Q: How can an antibody grip a mostly helical surface where lysines and arginines mingle with acidic and greasy side chains? The target is the bacterial CRISPR-associated endoribonuclease Cas2, and the binder is an antibody Fv.

Target: MFVIVTYDINEKRVDKVRRILRRYLSWVQNSVFEGEITIGKLEKCKKELQFVIVPEEDSIYFYIIENKNNYIKNVLGIEKDLDSYVY

Starting binder: VH: QVQLQQSGAELVKPGASVKLSCTPSGFSVTKTFMQWVKQRPEQGLEWIGRINAQHGIAKYDPKFQGKATITADTSSNTAYLQLSSLTSEDTAVYYCASHLFDDDDDDELTYWGQGTTVTVSS VL: DIEMTQSPSSLGVSVGEKVTMSCKSSQNLHNELFINGSLAWYQQKPGQSPKLLIYWTSYRASGVPDRFTGTGSGTDFTLTISSVKAEDLAVYYCQQEYNSRLTFGAGTKLELK

Here is the predicted structure of the unmutated complex.
């Protein structure tokens, strides 16, 4: 399956959330990750994120696309490398 | 070797309080949720609640709100379950359990303590 | 808020038989974080702590023999033992997480005929 993950995480925890997501998905923009992933690996990723976040302050959205052929990505401007991008 | 070491058996009177401990070896209480489960004699398992020791936030099954208090002390690497206003209904074995996430992409690992028997008698 | 109903409550078997036991959730789990659910199966022998057998409905925990198989979806889940051994005589509990709360079923006791 293909997944897009967006998040709004307190600055105290955001680096840990990024380190987790980077092990499963590609960094594409500020607070946006995406990529192909199996259901089992996605569930493992969610479990790790569940332990790190504070639900009253943080949010993570998972947009799940079962068939990538139903997904069109158009880029205007610079497209970042799909390898890790860390400042 | 990962193990969860629980405190010894307790014999207590109705109306008292008791505080049980659970100390992992091989990992920090801040690495995972520390959970507590009740089992009355010849009965099933009941989830009491869990604590995230990184944030100090505990969650409880509504049945145990006001009965149980779950805490953790990171300096002693120990989770605690306090039971208040004990009655005969609190006579049970109490387990701690943890669920580790493996950083190396291995399978999930679950560990249970040996259990602590609490007996409430007049 | 969620109830887990296990059936049967007890089951008499002979060594070598195939065994199935059921676990049903009382609630349709809309907006569940996990696609496969959090359904787990535990084995508990007399005088021992519970032991994880199956997690995420169908994944065997480390060291669990292939004769144990978890299946199911939605609200209906099954644990199957393809050929029972004497060491499999225990109580089996299902457990599910919903809204950060865990709920156990009442258990199915597997015993000799």
């Amino acid at each position: 399956m293909f997944v897009i993950v967006t998040y709004d995480i307190n600055e105290k925890r955001v680096d840990k959330v990024r380190r987790i997501l980077r092990r499963y998905l590609s960094w594409v923009q500020n607070s946006v990750f995406e990529g192909e992933i199996t259901i089992g690996k996605l569930e493992k990723c969610k479990k790790e994120l569940q332990f790190v976040i504070v639900p009253e302050e943080d949010s993570i959205y998972f947009y799940i696309i079962e068939n990538k052929n139903n997904y069109i990505k158009n880029v205007l401007g610079i497209e970042k490398d799909l390898d890790s991008y860390v400042y | 070797q990962v193990q969860l070491q629980q405190s010894g058996a307790e014999l207590v009177k109705p109306g008292a309080s008791v505080k049980l401990s659970c100390t992992p070896s091989g990992f920090s209480v801040t690495k995972t949720f520390m959970q507590w489960v009740k089992q009355r004699p010849e009965q099933g398992l009941e989830w009491i609640g869990r604590i995230n020791a990184q944030h100090g936030i505990a969650k409880y099954d509504p049945k145990f709100q006001g009965k149980a208090t779950i805490t953790a002390d990171t300096s002693s690497n120990t989770a605690y379950l306090q039971l208040s206003s004990l009655t005969s209904e609190d006579t049970a074995v109490y387990y701690c359990a943890s669920h580790l996430f493996d950083d190396d992409d291995d399978d999930e690992l679950t560990y249970w303590g040996q259990g602590t028997t609490v007996t409430v008698s007049s | 808020d969620i109830e887990m109903t296990q059936s049967p409550s007890s089951l008499g078997v002979s060594v070598g038989e195939k065994v199935t036991m059921s676990c049903k959730s009382s609630q349709n789990l809309h907006n569940e974080l996990f696609i496969n659910g959090s359904l787990a199966w535990y084995q508990q022998k007399p005088g021992q702590s519970p032991k994880l057998l199956i997690y995420w409905t169908s994944y065997r925990a480390s060291g669990v023999p292939d004769r144990f198989t978890g299946t199911g979806s939605g609200t209906d889940f099954t644990l199957t033992i393809s050929s029972v051994k004497a060491e499999d005589l225990a109580v089996y509990y299902c457990q599910q997480e919903y809204n950060s709360r865990l709920t156990f079923g009442a258990g199915t006791k597997l015993e000799l005929k």

A: It has to cover nonpolar patches without stranding charges. All structures and binding effects here are computed, not measured. Binder residues are marked HC (heavy chain) or LC (light chain), and unmarked residues are the target's. Numbering is sequential along each chain. Each round edits the running best, and only improvements carry forward.

Q: The starting design has no reliable pose, so its contacts are unknown. Where does HC Phe33Arg + LC Glu97Arg, in loops CDR-H1 and CDR-L3, stand against it?

A: Behind in predicted binding, and still without a dependable pose. Extra positive charge may suit this lysine-rich site poorly.

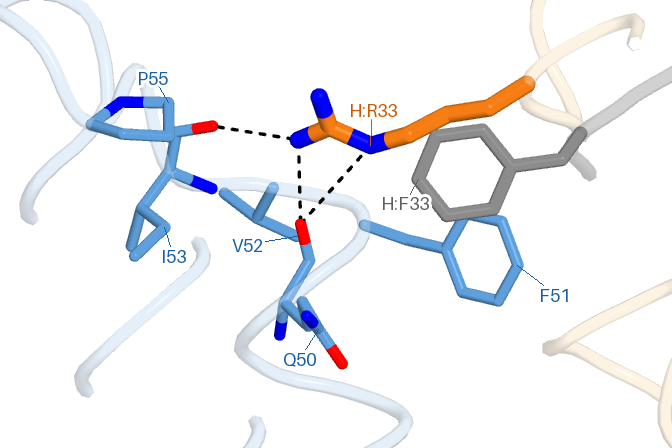
HC Phe33Arg near Gln50, Phe51 and Val52, with the old side chain gray, the new one orange and target residues blue. Each close-up shows one of several predicted models, with close polar atoms joined by dashes; some don't hold up in repeat predictions, and the text doesn't count them.

Q: Claim: HC His55Trp in CDR-H2 + LC Glu97Tyr makes a better binder. Agree?

A: Disagree; it is predicted to bind worse. No trustworthy pose emerges to explain why.

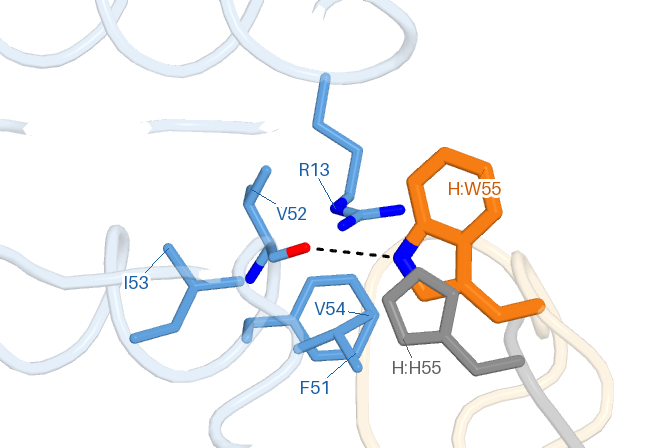
HC His55Trp near Phe51, Val52 and Val54.

Q: Is HC Asn52Ser + HC Phe101Leu, shrinking side chains in CDR-H2 and CDR-H3, a stronger or weaker candidate?

A: Weaker, the prediction says, and its placement remains uncertain.

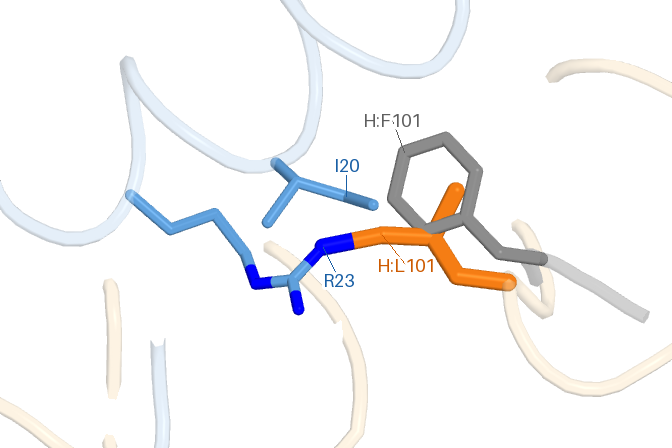
HC Phe101Leu near Ile20 and Arg23, with the old binder laid onto the new pose.

Q: With HC Arg50Phe in CDR-H2 + LC Phe34Lys in CDR-L1, would the binder hold more firmly?

A: No, less firmly as modelled. Again there are no credible contacts to interpret.

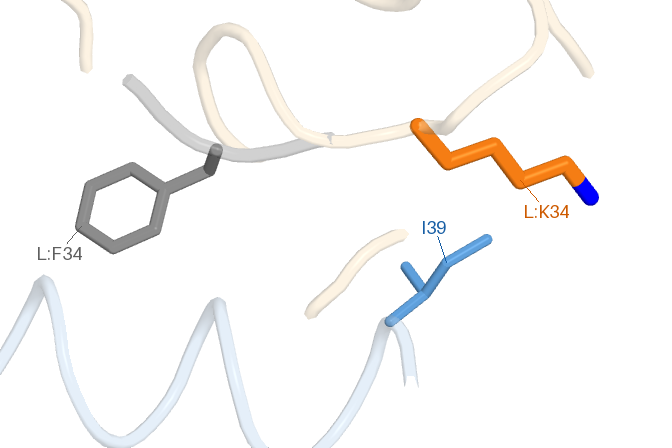
LC Phe34Lys near Ile39, with the old binder laid onto the new pose.

Q: Where does LC Leu33Phe + LC Ile35Pro + LC Asn36His, all in CDR-L1, stand?

A: Predicted behind the starting design, with the pose still unresolved.

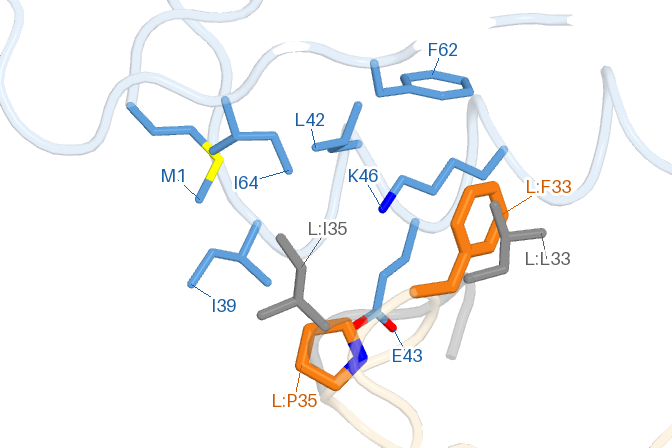
LC Ile35Pro and LC Leu33Phe near Ile39, Glu43, Lys46 and Phe62.

Q: Claim: LC Leu33Phe + LC Ile35Tyr, at positions with no established contacts, binds better. Agree?

A: Agree, it is predicted to bind better and becomes the running best. A credible pose appears: LC Phe33 lies against Lys46 and Phe62, LC Tyr35 against Ile39 and Glu43, and backbone hydrogen bonds link them to Lys46 and Glu43 respectively. The rings probably cover both hydrophobic residues and the carbon stems of charged ones. The previous round also has LC Phe33, so that edit does not guarantee a gain.

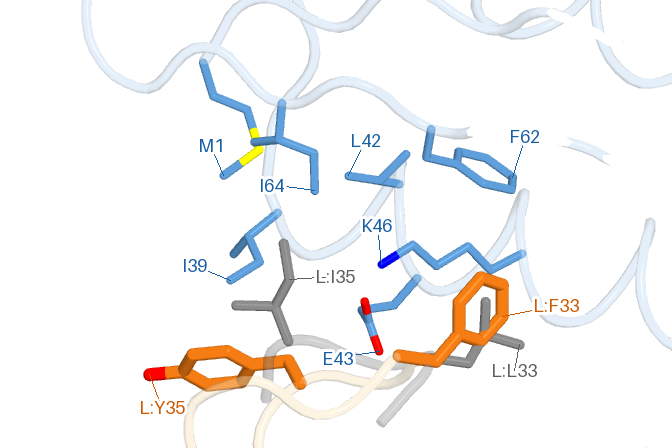
LC Ile35Tyr and LC Leu33Phe near Ile39, Glu43, Lys46 and Phe62.

Q: HC Arg50 grazes Gln50, and LC Tyr35 covers Ile39 and Glu43. Is HC Arg50Asn + LC Tyr35Thr stronger or weaker?

A: Much weaker in the prediction, and the pose becomes unreliable. Threonine may be too small to cover that patch, though either edit could be responsible.

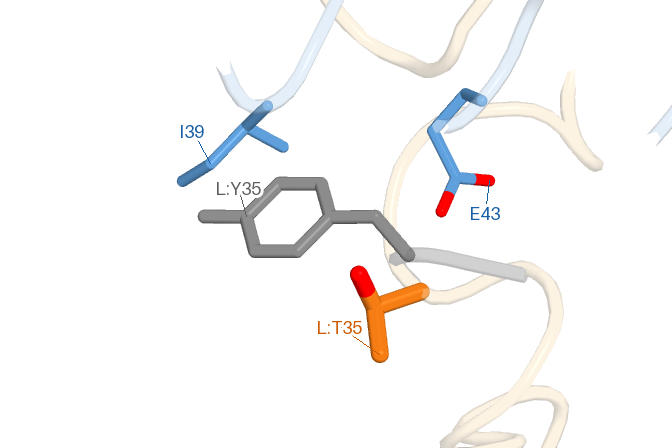
LC Tyr35Thr near Ile39 and Glu43.

Q: HC His55 hydrogen-bonds to Val52's backbone and touches Val54, HC His99 has no steady partner, and LC Glu97 pairs with Lys47 and hydrogen-bonds to Gln50. Would HC His55Phe + HC His99Glu + LC Glu97Asp hold more firmly?

A: Yes, more firmly by prediction, and all three carry forward. The pose shifts. HC Phe55 nestles against Lys16, Arg19, Ile20 and Val52, while HC Glu99 forms a salt bridge with Lys47, which LC Asp97 only brushes. HC Phe33 moves from Gln50 onto Lys47 and Glu48. A ring in a greasy hollow and an acid beside a lysine plausibly both help.

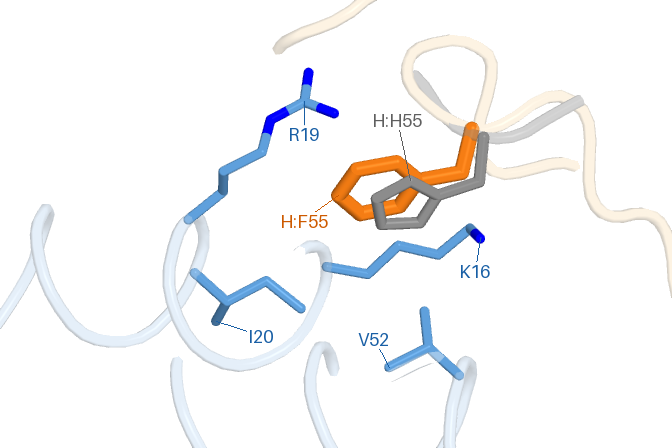
HC His55Phe near Lys16, Arg19, Ile20 and Val52, with the old binder laid onto the new pose.

Q: HC Phe101 rests on Glu48 and makes a backbone hydrogen bond with Tyr24, LC Tyr35 covers Ile39 and Glu43, and LC Ser100 touches Phe51. Where does HC Phe101Leu + LC Tyr35Ile + LC Ser100Phe stand?

A: Far behind in predicted binding. LC Ile35 keeps the same partners and LC Phe100 adds Gln50, but HC Leu101 merely skims Lys44. Other CDR-H3 bonds to Lys41 and Thr38 vanish, suggesting that this loop is unseated.

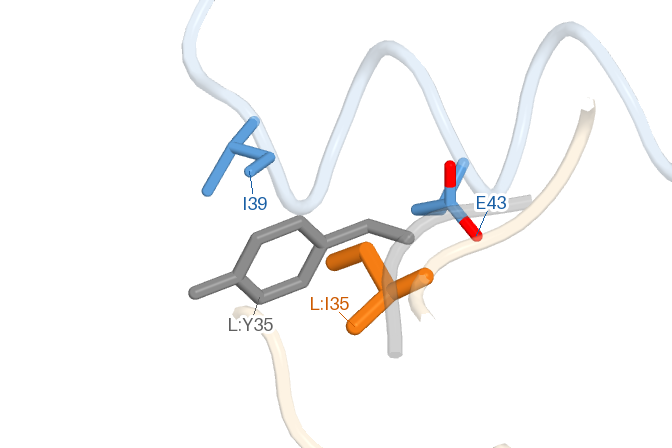
LC Tyr35Ile near Ile39 and Glu43.

Q: HC Ala58 hardly reaches Phe51, while HC Lys59 leans on it and hydrogen-bonds to its backbone. Claim: HC Ala58Tyr + HC Lys59Trp binds better. Agree?

A: Disagree; predicted binding is far worse, with no dependable pose. Two bulky rings may crowd Phe51, and lysine's hydrogen-bonding tip is gone.

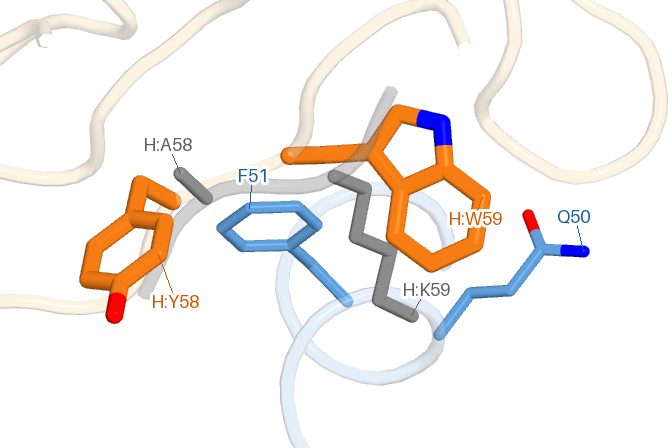
HC Lys59Trp and HC Ala58Tyr near Gln50 and Phe51.

Q: HC Phe55 sits among Lys16, Arg19, Ile20 and Val52, and LC Phe34 among Glu43, Lys46, Lys47 and Gln50. Is HC Phe55Ile + LC Phe34Arg stronger or weaker?

A: Much weaker, as computed, and no reliable pose survives. Two well-surrounded rings go at once, and arginine may be repelled by the lysines.

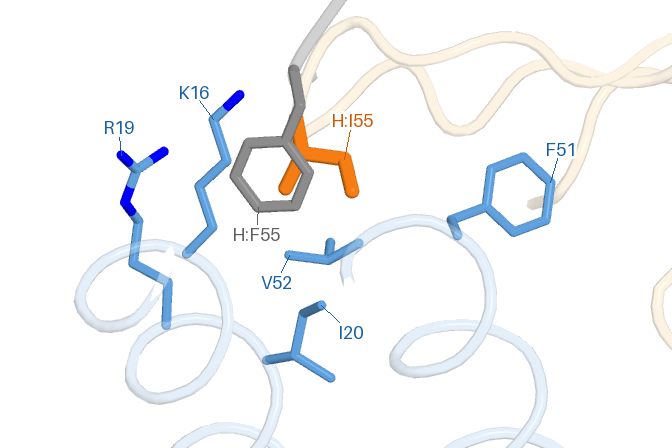
HC Phe55Ile near Lys16, Arg19, Ile20 and Val52.

Q: LC Phe34 has those same four neighbours, and LC Asn99 just reaches Gln50. Would LC Phe34Asp + LC Asn99Gly hold more firmly?

A: No, far less firmly in the model, again without a credible pose. Since both charges fare badly at LC position 34, broad nonpolar contact may matter more there, although each comes with another edit.

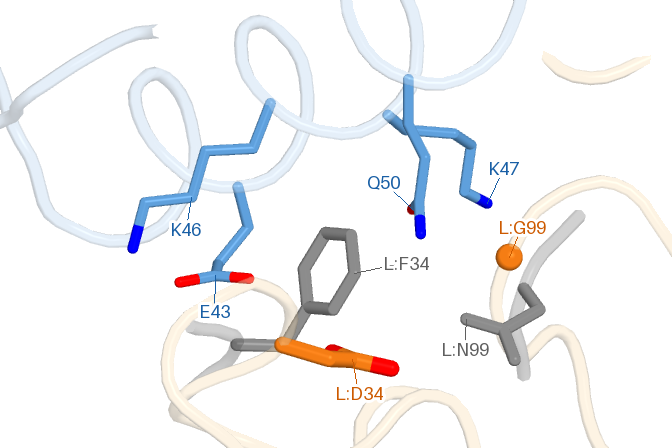
LC Phe34Asp and LC Asn99Gly near Glu43, Lys46, Lys47 and Gln50.

Q: HC Phe55 occupies its hollow, and HC Asp103 has a salt bridge with Lys44 and a backbone hydrogen bond with Lys41. Where does HC Phe55Glu + HC Asp103Tyr stand?

A: Predicted behind the running best. HC Glu55 pairs with Arg19 but leaves Ile20. HC Tyr103 gains Tyr24 and keeps Lys41, but gives up the Lys44 bridge. The new contacts apparently do not repay those losses.

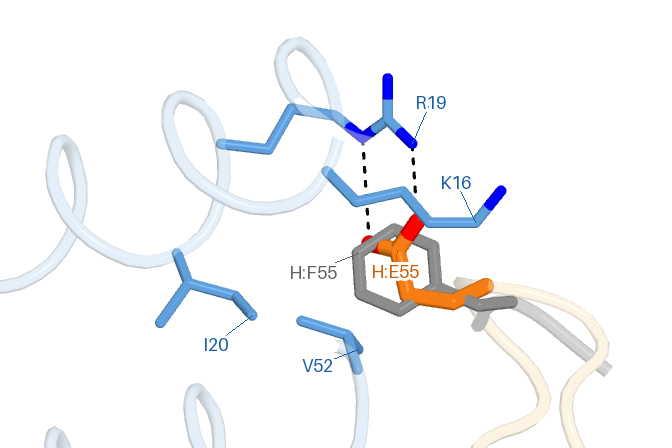
HC Phe55Glu near Lys16, Arg19, Ile20 and Val52.

Q: HC Phe101 meets Tyr24 and Glu48, HC Asp103 meets Lys41 and Lys44, and LC Phe34 spans Glu43 to Gln50. Claim: HC Phe101Asn + HC Asp103Gln + LC Phe34His binds better. Agree?

A: Disagree; it is expected to bind far worse. HC Asn101 touches Lys44, HC Gln103 scarcely reaches Lys41, and LC His34 meets only Ile39. HC Glu99 also loses its Lys47 bridge. Reduced packing and charge pairing probably both count.

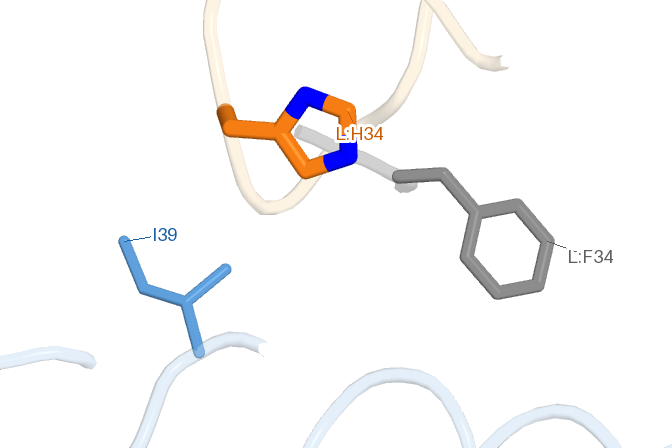
LC Phe34His near Ile39, with the old binder laid onto the new pose.

Q: HC Arg50 rests on Phe51. Backbone hydrogen bonds join HC Asp105 to Lys41 and Lys44, and HC Asp107 to Lys44. Is HC Arg50Leu + HC Asp105Tyr + HC Asp107Gly stronger or weaker?

A: Much weaker, by prediction. HC Leu50 keeps Phe51, but neither new CDR-H3 residue finds a steady partner. The aspartates may shape the loop and draw it toward the lysines.

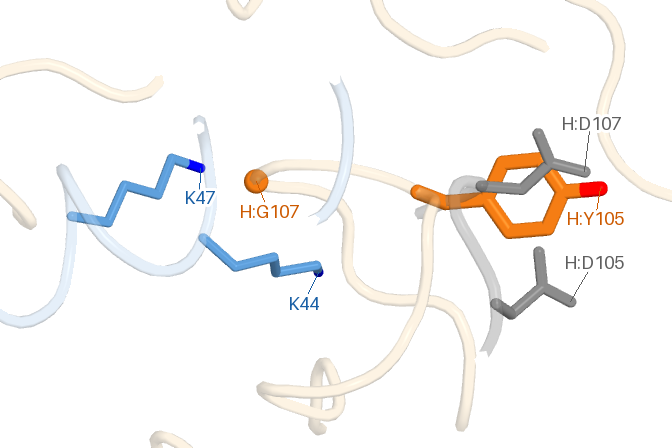
HC Asp105Tyr and HC Asp107Gly near Lys44 and Lys47, with the old binder laid onto the new pose.

Q: HC Gln54 lightly brushes Arg19 and Arg23, and LC Ser100 touches Phe51. Would HC Gln54Glu + LC Ser100His hold more firmly?

A: Yes, the modelled hold is firmer, making this the running best. HC Glu54 forms salt bridges with both arginines. LC His100 lies against Lys47, Gln50 and Phe51 and hydrogen-bonds to Lys47's backbone. Together these likely outweigh a lost bridge between HC Glu108 and Lys47, and HC Arg50's new closeness to that like charge.

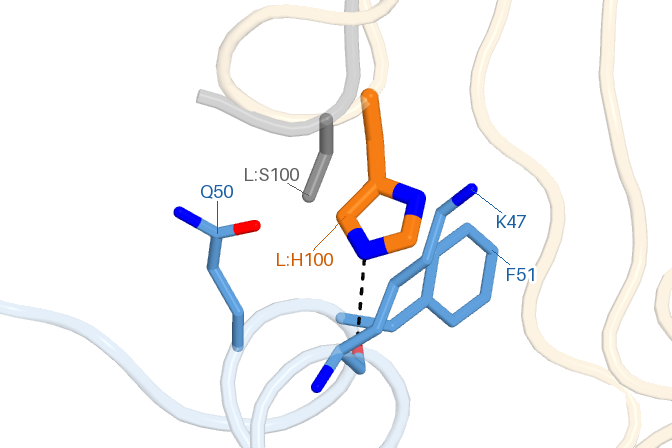
LC Ser100His near Lys47, Gln50 and Phe51.

Q: HC Phe55 still contacts Lys16, Arg19, Ile20 and Val52, while HC Leu100 grazes Lys44. Where does HC Phe55Tyr + HC Leu100Trp stand?

A: Far behind, as predicted binding goes. HC Tyr55 hydrogen-bonds to Lys16's backbone but abandons the other three, and HC Trp100 gains nothing. The hollow may not accommodate a hydroxyl, though tryptophan's bulk could also be at fault.

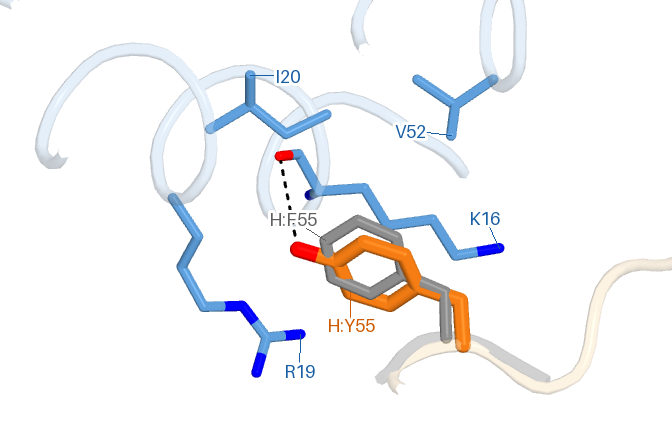
HC Phe55Tyr near Lys16, Arg19, Ile20 and Val52.

Q: HC Ile57 contacts Lys16, Phe51 and Val52, HC Phe101 contacts Glu48, and LC Phe34 retains its four neighbours. Claim: HC Ile57Tyr + HC Phe101Arg + LC Phe34Tyr binds better. Agree?

A: Disagree; predicted binding is far worse. The new residues hydrogen-bond to Lys16, Gly40's backbone and Gln50 respectively. But HC Tyr57 loses Val52, HC Arg101 leaves Glu48, and LC Tyr34 keeps only Gln50. Hydrogen bonds seem a poor trade for that packing.

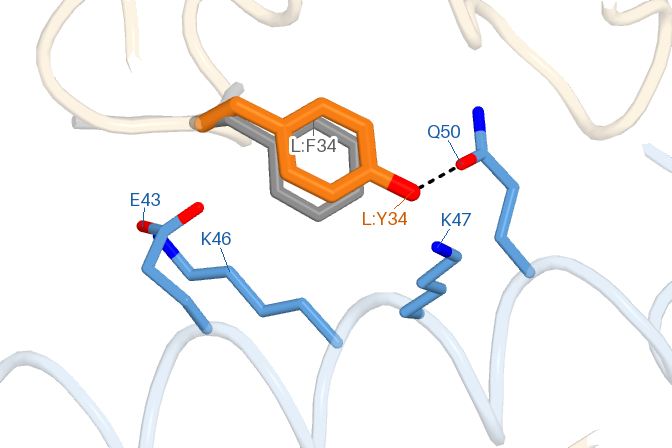
LC Phe34Tyr near Glu43, Lys46, Lys47 and Gln50.

Q: Which design is best overall?

A: The one carrying HC Gln54Glu + HC His55Phe + HC His99Glu + LC Leu33Phe + LC Ile35Tyr + LC Glu97Asp + LC Ser100His. Its predicted binding is far better than the start's, with moderate confidence in the interface.

Final binder: VH: QVQLQQSGAELVKPGASVKLSCTPSGFSVTKTFMQWVKQRPEQGLEWIGRINAEFGIAKYDPKFQGKATITADTSSNTAYLQLSSLTSEDTAVYYCASELFDDDDDDELTYWGQGTTVTVSS VL: DIEMTQSPSSLGVSVGEKVTMSCKSSQNLHNEFFYNGSLAWYQQKPGQSPKLLIYWTSYRASGVPDRFTGTGSGTDFTLTISSVKAEDLAVYYCQQDYNHRLTFGAGTKLELK

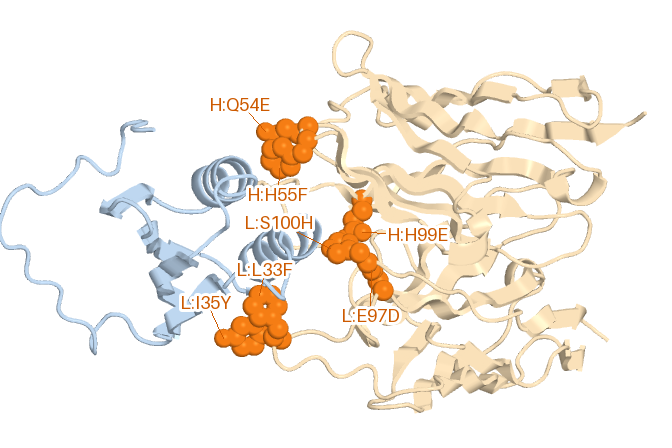
The final complex, with the target pale blue, the binder pale orange and side chains that differ from the start as orange spheres.

Q: What does this target want from a binder?

A: The predictions favor rings on its nonpolar patches and acids beside its basic residues, though no edit is tested alone. LC Phe33, LC Phe34 and LC Tyr35 cover the helix from Ile39 to Gln50 and reach Phe62 and Ile64. HC Phe55 and HC Ile57 cover the area around Val52, HC Phe33 and HC Phe101 rest on Glu48, and HC Lys59 and LC His100 combine packing on Phe51 with hydrogen bonds to the target's backbone.

For charge, they favor HC Glu54 beside Arg19 and Arg23, HC Glu99 and LC Asp97 beside Lys47, and an aspartate-rich CDR-H3 near Lys44. They disfavor replacing the phenylalanines at HC 55, HC 101 and LC 34, adding positive charge near the lysines, crowding HC 58 and HC 59, and trading broad packing for isolated polar contacts.